The target is a DUF2267 domain-containing protein from Rubrobacteraceae.

Target sequence: MQYEEFIDRVQQRAGLDSFSEAEETTQAVLTTLGEYLVGGEGLDLASQLPQGLAEHLRREPPDRPMIYSFPDFLQEIGEREGVNTDEASAHAHAVVSVLQEAVSEGEMDDVRRQFPSEFDPLFD

Starting minibinder sequence: QRLTYRERYKRYNPEGKEIYLRMSEFAEKIQLLIVDLREQGEDELADEIHASAVEIQKEFFRLLRKYV

Predicted starting complex, target first:
């Protein structure tokens, strides 16, 4: 899946008014996701995405995350976008739904395995 | 106003930055343990350890406030 198609799908599913807003939402979600993933999984995920998306998943020091609860994960996304947690939840779901279409099923299984059950709504 | 973890890191003095990085290494090891437990089918234990790790992490950030 190419960069522009990914962002177009995010815009449609998140109900965002512009391509630029969808880019910001995607960056916020993928950056927060990349801070959570361990064991090189963020790099494996990035390898299946175009460079404009992959870069958000590649951690640079000091990007190494602390452990997120699901509410804190959403709150972090909301702070990055400047939206409330309910909006961040909808945006995170939209981005992850497009991500599940863009990458292999095996890769998404590996990603899901890193999250506690409270995160299940993110992947539904 | 709540800061992101990256914004908090930028504010720490050199000692605080070092403690933050070591804490991040420890958090990574706990996450890898949690993943291993899920692979073994120990999902409930993994979730409980994850919840405890979140609380420990919050305490670390509270203590690091003095290293700004």
């Amino acid at each position: 899946m190419q960069y522009e198609e990914f962002i177009d799908r995010v815009q449609q599913r998140a109900g965002l008014d512009s391509f630029s807003e969808a880019e910001e939402t995607t960056q916020a979600v993928l950056t927060t996701l990349g801070e959570y993933l361990v064991g090189g999984e963020g790099l494996d995920l990035a390898s299946q995405l175009p460079q404009g998306l992959a870069e958000h998943l590649r951690r640079e020091p000091p990007d190494r995350p602390m452990i997120y609860s699901f509410p804190d994960f959403l709150q972090e996304i909301g702070e990055r976008e400047g939206v409330n947690t309910d909006e961040a939840s909808a945006h995170a779901h939209a981005v992850v739904s497009v991500l599940q279409e863009a990458v292999s099923e095996g890769e998404m299984d590996d990603v899901r395995r890193q999250f506690p059950s409270e995160f299940d709504p993110l992947f539904d | 106003q709540r800061l992101t973890y990256r914004e908090r890191y930028k504010r720490y003095n050199p000692e605080g930055k070092e403690i933050y990085l070591r804490m991040s290494e420890f958090a990574e090891k706990i996450q890898l343990l949690i993943v291993d437990l899920r692979e073994q089918g120990e999902d409930e234990l993994a979730d409980e350890i994850h919840a405890s790790a979140v609380e420990i992490q919050k305490e670390f950030f509270r203590l690091l406030r003095k290293y700004v």

Nothing here was tested at the bench: all structures and effects on binding are model predictions.

## Round 1

Val54Lys ranks worse than the starting design, which remains the parent. Like valine, the lysine in the binder's third helix packs against target Ile67 and Ser69, and it adds a salt bridge to target Glu118. However, binder Gln31, Asp47 and Lys58 lose contacts with target Ile67, Pro116 and Asp72, respectively. The long, charged side chain may unsettle more than its salt bridge repays.

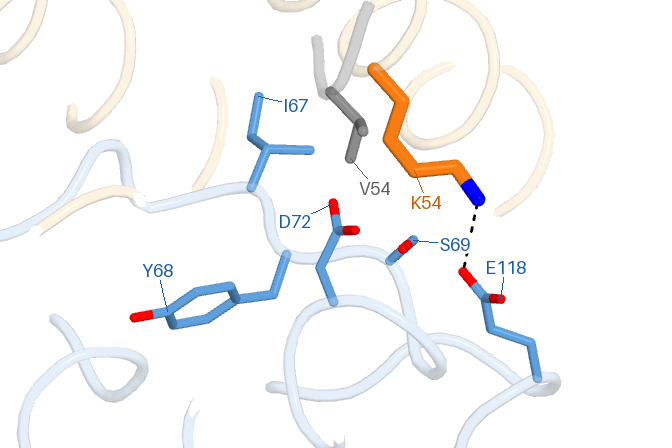
Val54Lys near target Ile67, Ser69 and Glu118, with the old side chain in gray, the new one in orange and target residues in blue. The close-ups each come from a single predicted structure, whose polar contacts are dashed; only those that persist from model to model count as bonds in the text.

## Round 2

Arg6Gly, Ile30Val and Asp47Trp together rank about level with the parent and are not kept. Binder position 6 trades a salt bridge to target Asp63 for a backbone hydrogen bond, and the shorter Val30 loses steady contact with target Ile67. Trp47 gives up the hydrogen bond to target Ser117 but lies against Pro116 and Glu118. Gains and losses may cancel.

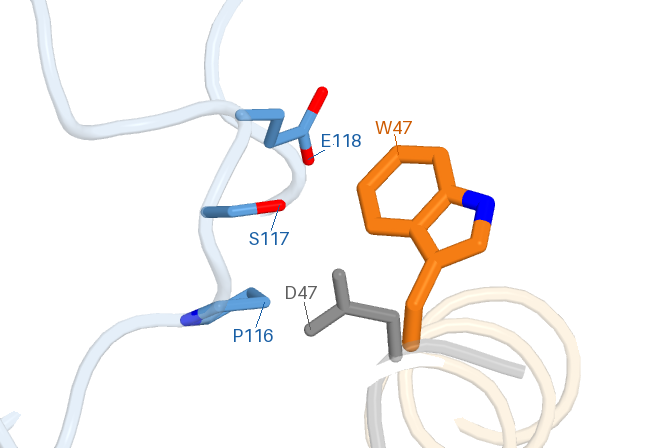
Asp47Trp beside target Pro116, Ser117 and Glu118.

## Round 3

With Val35Arg, Arg38Ala and Ala53Asn, the design ranks worse, so the parent stands. Binder position 35 shifts its packing from target Gln114 to Arg113. Ala38 loses the arginine's hydrogen bond to the target Arg113 backbone and its packing on Pro116, while Asn53, like alanine, only grazes target Ile67. Thinner coverage around Pro116 is a plausible cost, though no edit is isolated.

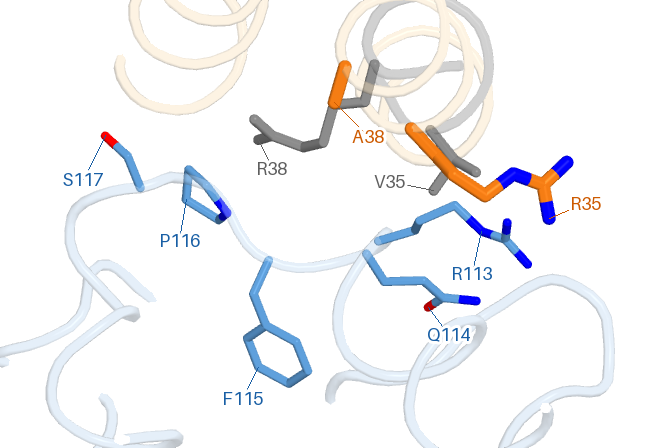
Arg38Ala and Val35Arg opposite target residues Arg113 to Ser117.

## Round 4

The pair Ala27Ser and Val54Ile also ranks worse and is dropped. Binder Ser27 retains contact with target Ile67 and adds Met66, while Ile54 meets the same target residues as valine, Ile67 and Ser69. Elsewhere, binder Arg38 leaves target Pro116 and binder Lys58 loses its salt bridge. A hydroxyl may suit the nonpolar Met66 and Ile67 poorly, but the edits are not separated here.

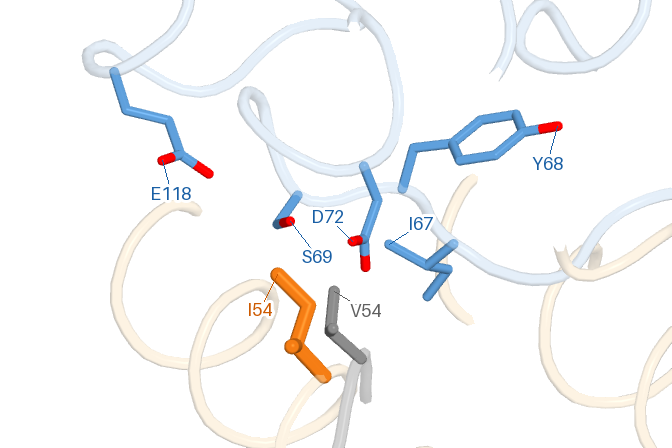
Val54Ile beside target Ile67, Tyr68 and Ser69.

## Round 5

Thr4Asp leaves the ranking essentially unchanged and is not adopted. Threonine, in the binder's N-terminal loop, packs against target Glu76, and aspartate puts a negative charge next to that acid. The expected repulsion has little effect, perhaps because a loop can adjust or solvent screens the charges.

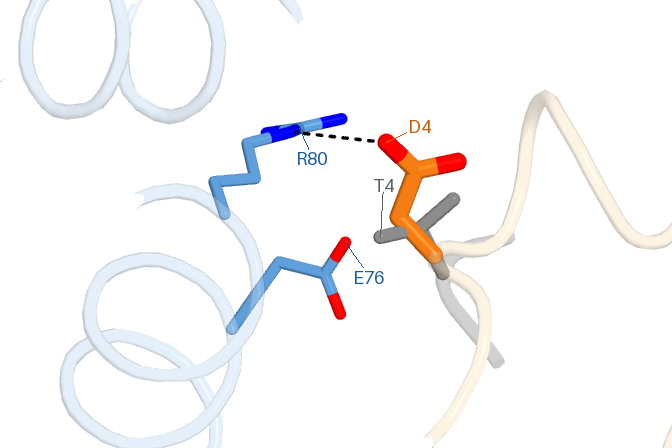
Thr4Asp near target Glu76 and Arg80.

## Round 6

Tyr20Gln, Val35Phe and His50Glu rank far worse as a set and are discarded. The complex is too uncertain for new contacts to be read. In the parent, binder Tyr20 rests on target Met66 and binder Val35 on target Gln114. Binder His50 hydrogen-bonds to target Tyr36 and the Tyr68 backbone while packing against Ile67 and Pro116. Losing so well-connected a ring could be costly, but any of the edits may contribute.

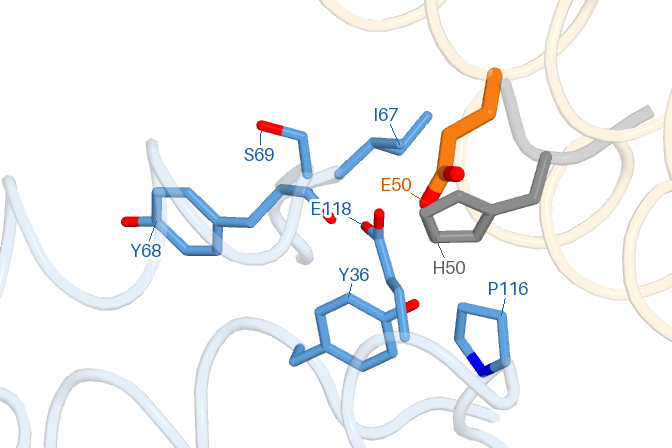
His50Glu with target Tyr36, Ile67, Tyr68, Pro116 and Glu118.

## Round 7

Leu21Val makes no real difference to the ranking, and the parent is retained. Leucine in the binder's second helix packs against target Pro62, whereas the shorter valine only brushes target Arg64. The proline contact therefore seems to contribute little.

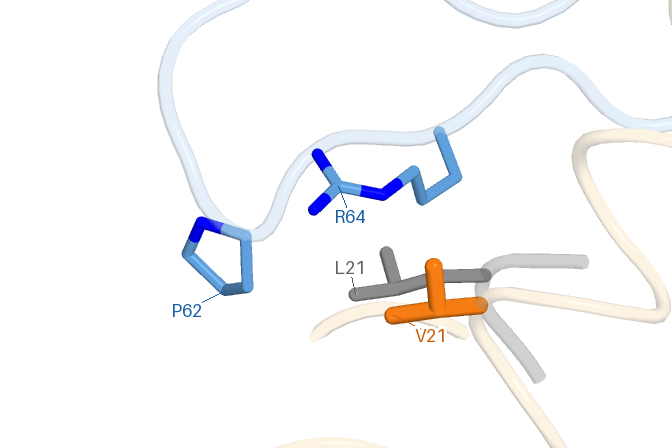
Leu21Val near target Pro62 and Arg64.

## Round 8

Combining Ser24Ala, Gln31Arg and Arg38Leu gives a design that ranks better and becomes the parent. All lie in the binder's second helix. Ala24 gives up a hydrogen bond to the target Arg64 backbone. Arg31 keeps glutamine's packing on target Tyr36, Val38 and Ile67 and adds hydrogen bonds to the Tyr36 and Gln114 backbones. Leu38 leaves target Arg113 and Pro116 for Phe115. Binder His50 also switches its hydrogen bond from target Tyr36 to Glu118.

Arginine's reach to backbone carbonyls and leucine's nonpolar fit against phenylalanine are both plausible benefits, but the gain belongs to the set.

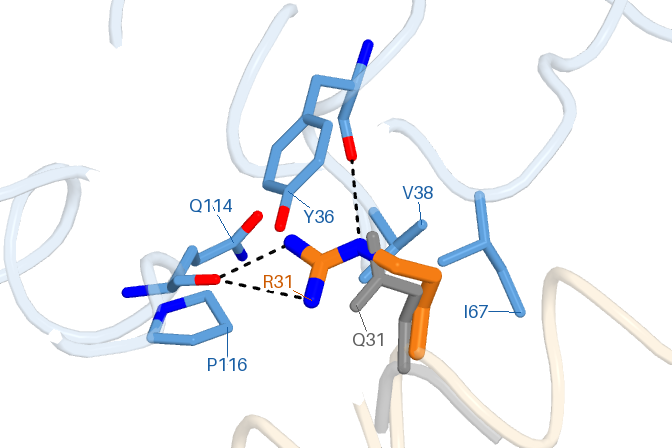
Gln31Arg among target Tyr36, Val38, Ile67 and Gln114.

## Round 9

Val54Ile, now alone, ranks about the same as the new parent and is not carried forward. Valine here contacts target Ser69, and isoleucine extends to Ile67 and Tyr68, while binder Ala53 loses its packing on Ile67. The extra methylene seems tolerated without benefit. This casts suspicion on Ala27Ser in round 4, although the parent was different.

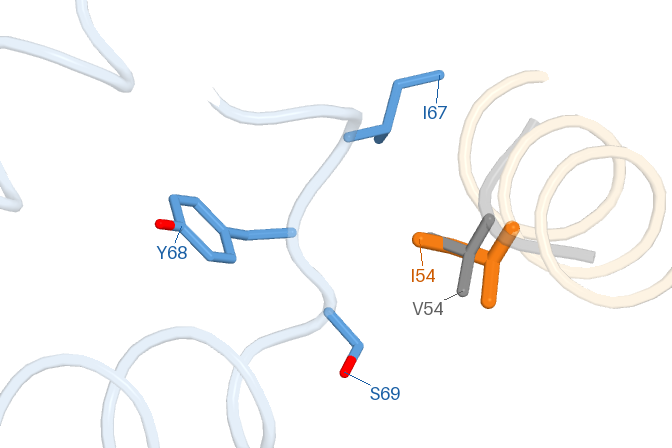
Val54Ile against target Ile67, Tyr68 and Ser69.

## Round 10

The ranking holds steady with Ile30Leu, and the parent keeps its isoleucine. That side chain packs against target Ile67, which leucine scarcely reaches. Together with the valine in round 2, this suggests that close packing from binder position 30 is dispensable.

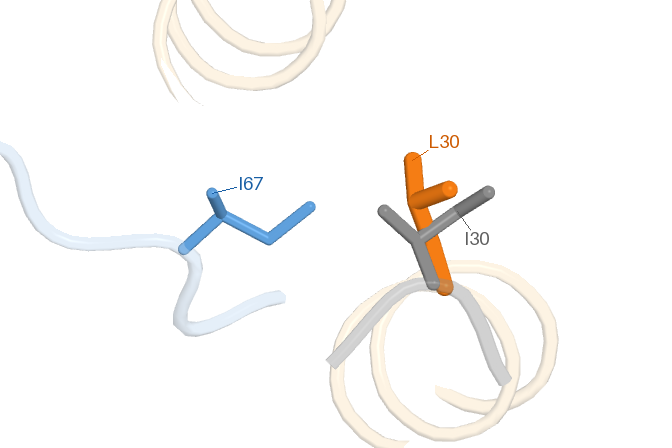
Ile30Leu beside target Ile67.

## Round 11

Lys58Arg with Arg65Asp ranks better, and both edits enter the parent. In the binder's third helix, Lys58 has no stable target contact at this stage, whereas Arg58 hydrogen-bonds to target Ser69. Binder position 65 makes no lasting contact before or after. The binder's N-terminal loop gains contacts with target Gln75 and Glu79, while binder Arg31 loses its bond to target Gln114. The new Ser69 bond may help, but an indirect effect of the charge reversal cannot be excluded.

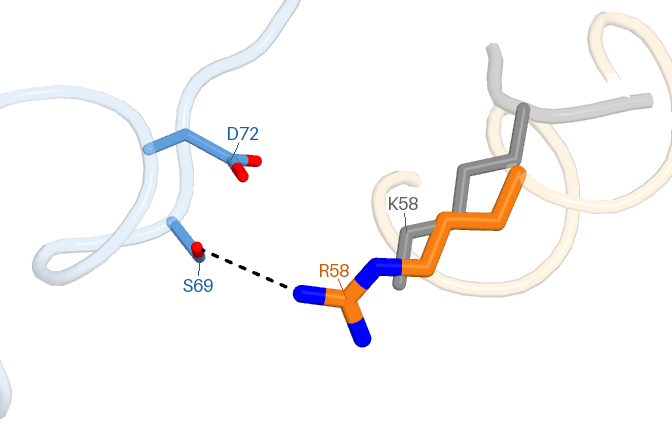
Lys58Arg near target Ser69 and Asp72.

## Round 12

Met23Ile and Ala53Glu produce a design that ranks worse, and neither is kept. Binder Met23 packs against target Met66, a contact the shorter, branched isoleucine does not hold, and binder Gln57 loses it too. Glu53 packs on target Ile67 more fully than alanine but brings a charge to a nonpolar side chain. Either that mismatch or the reduced coverage of Met66 could explain the drop.

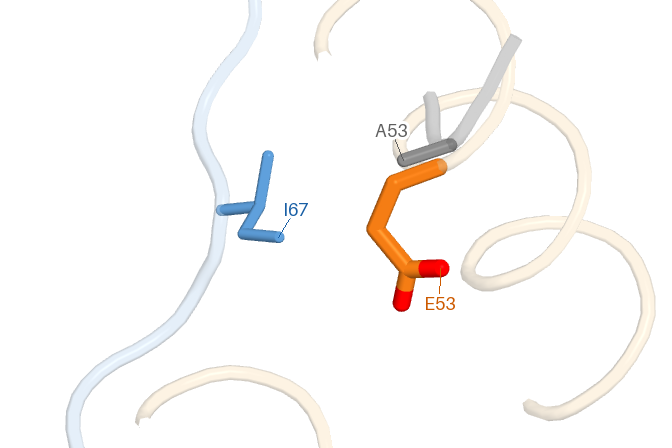
Ala53Glu beside target Ile67.

## Round 13

Glu7Gln ranks on a par with the parent and is set aside. In the binder's first helix, glutamate lies against the like-charged target Glu79. Glutamine keeps the packing and forms a hydrogen bond, which looks favorable but brings no clear gain. Binder Met23 also loses contact with target Met66, suggesting that this loss alone does not explain round 12.

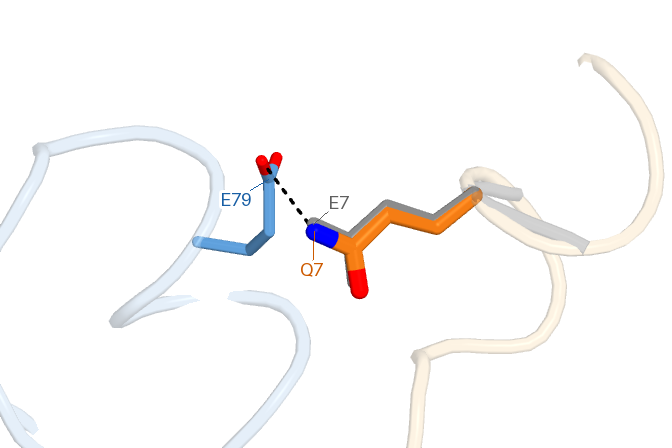
Glu7Gln beside target Glu79.

## Round 14

Thr4His paired with Tyr20Ile ranks worse, leaving the parent in place. Binder Thr4 packs against target Gln75, Glu76 and Glu79, whereas His4 instead packs on and hydrogen-bonds to target Glu35. Neighboring binder Arg2, Tyr5 and Arg6 also lose contacts. Ile20 fails to hold tyrosine's contact with target Met66. The displaced N-terminal segment, the loss of the aromatic ring, or both may be responsible.

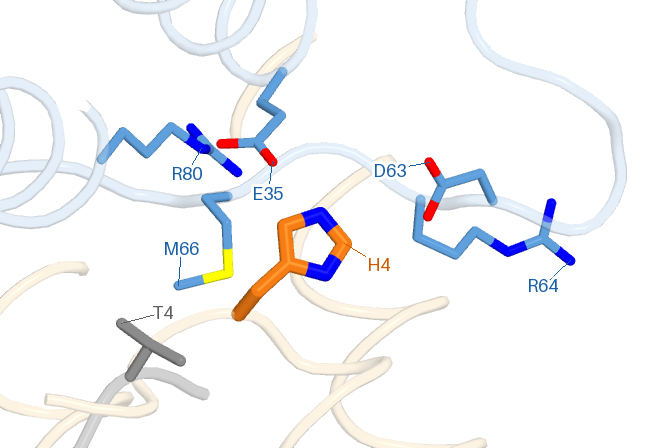
Thr4His, with the old binder laid onto the new pose, near target Glu35, Asp63, Arg64, Met66 and Arg80.

## Round 15

Glu7Gln, Arg31Gln and Phe61Leu together neither raise nor lower the ranking appreciably, and the parent is unchanged. Binder Gln7 again hydrogen-bonds to target Glu79. Gln31 still packs on target Tyr36 and Val38 but loses the backbone bond to Tyr36 and the contact with Ile67. Leu61 hardly meets target Met66, on which phenylalanine rests. New hydrogen bonds from binder Thr4 and Tyr5 may compensate, or Arg31 may matter less than its contacts imply.

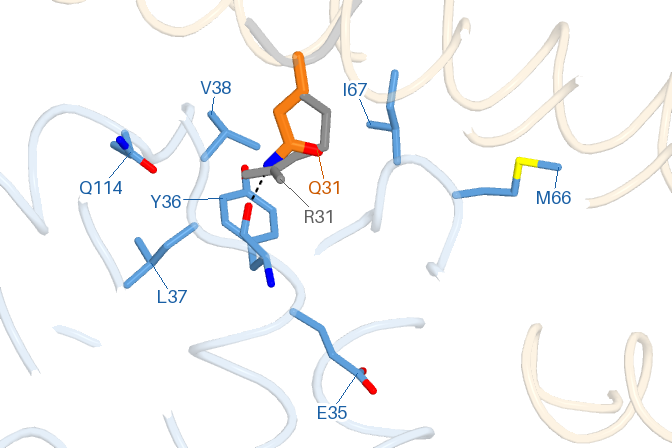
Arg31Gln among target Tyr36, Val38, Ile67 and Gln114.

## Round 16

On its own, Glu25Ala ranks worse and is not retained. Binder Glu25 has only a glancing contact with target Arg64, and alanine has no steady one. Binder Arg31 and Arg58 even gain polar contacts, so the contacts do not explain the result. Longer-range attraction between the glutamate and target Arg64 is one possibility.

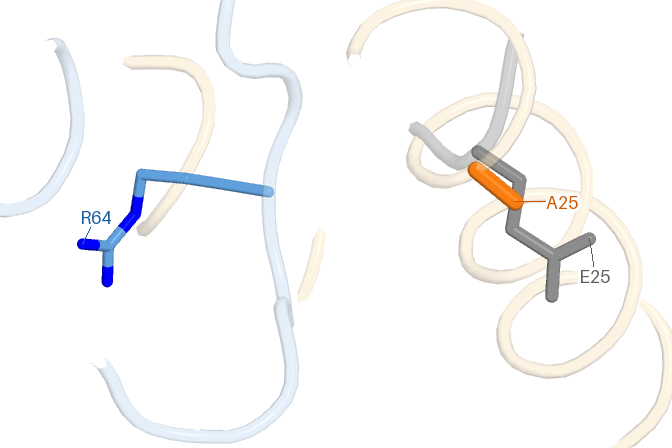
Glu25Ala near target Arg64.

## Round 17

Glu28Tyr ranks better and becomes the parent. Glutamate in the binder's second helix forms salt bridges with target Arg59 and Arg64. Tyrosine gives these up and packs against target Val38 and Arg64. Binder Arg31 regains its bond to the target Gln114 backbone, and binder Leu38 reaches target Pro116. A ring can cover both a valine and the flank of an arginine, which may be worth more here than salt bridges that compete with water.

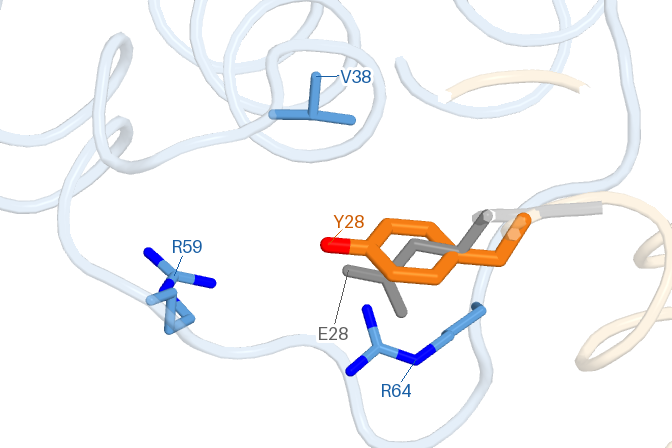
Glu28Tyr with target Val38, Arg59 and Arg64.

## Round 18

The combination of Thr4Glu, His50Met and Ala53Arg ranks far worse and is rejected. No reliable arrangement of the complex emerges. In the parent, binder His50 packs against target Pro116 and Glu118 and hydrogen-bonds to Glu118, a bond methionine cannot reproduce. Arg53 adds bulk and charge near target Ile67, and Glu4 puts an acid where threonine meets target Glu76 and Glu79. Since aspartate was tolerated at position 4 in an earlier parent, the other edits are likelier causes.

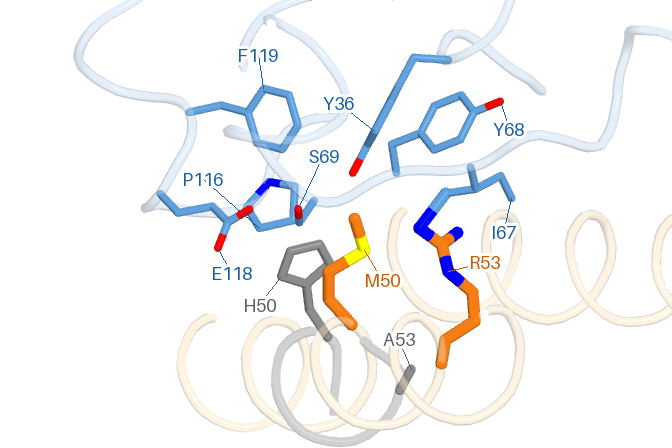
His50Met and Ala53Arg near target Tyr36, Ile67, Pro116 and Glu118.

## What the predictions favor

The best design is the round 17 parent, which carries Ser24Ala, Glu28Tyr, Gln31Arg, Arg38Leu, Lys58Arg and Arg65Asp. It ranks far better than the start, and its interface is predicted with confidence.

Its sequence is: QRLTYRERYKRYNPEGKEIYLRMAEFAYKIRLLIVDLLEQGEDELADEIHASAVEIQREFFRLLDKYV

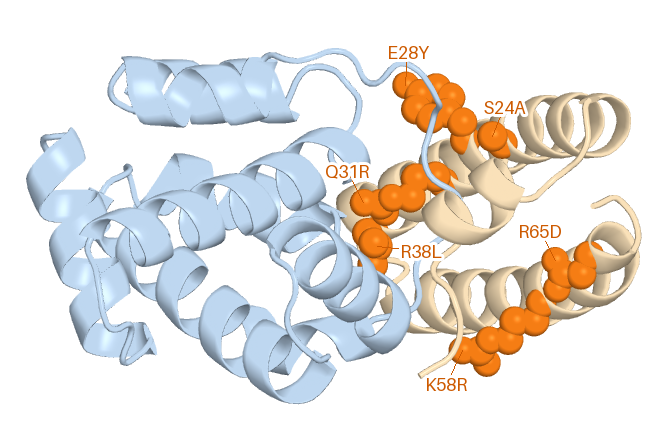
The final complex, with the target in pale blue, the binder in pale orange and side chains that differ from the start as orange spheres.

The predictions favor largely nonpolar coverage of target Met66 and Ile67. Binder Tyr20, Ala24, Ala27, Ile30, Gln57 and Phe61 provide it, with Gln57 also hydrogen-bonding to the Ile67 backbone. Position 30 accepts other aliphatic residues, and position 54, beside target Ser69, accepts valine or isoleucine.

The clearest single gain is tyrosine at binder position 28, against target Val38 and Arg64, while nearby Glu25 is best kept. Around target Tyr36 and Gln114 to Glu118, the favored binder has Arg31 for backbone hydrogen bonds, nonpolar Val35 and Leu38, and His50 for both packing and hydrogen bonding. Arg31, Leu38 and Arg58 arrived with other edits, so their individual value is uncertain. Charge changes at binder positions 4 and 7, facing the target's acidic helix, matter little alone.

The predictions argue against lysine at binder position 54 and alanine at 25. They also caution against replacing His50 or Tyr20, or placing polar or charged residues at 27 or 53, though that evidence comes only from combined edits. An added salt bridge or hydrogen bond does not by itself ensure stronger predicted binding.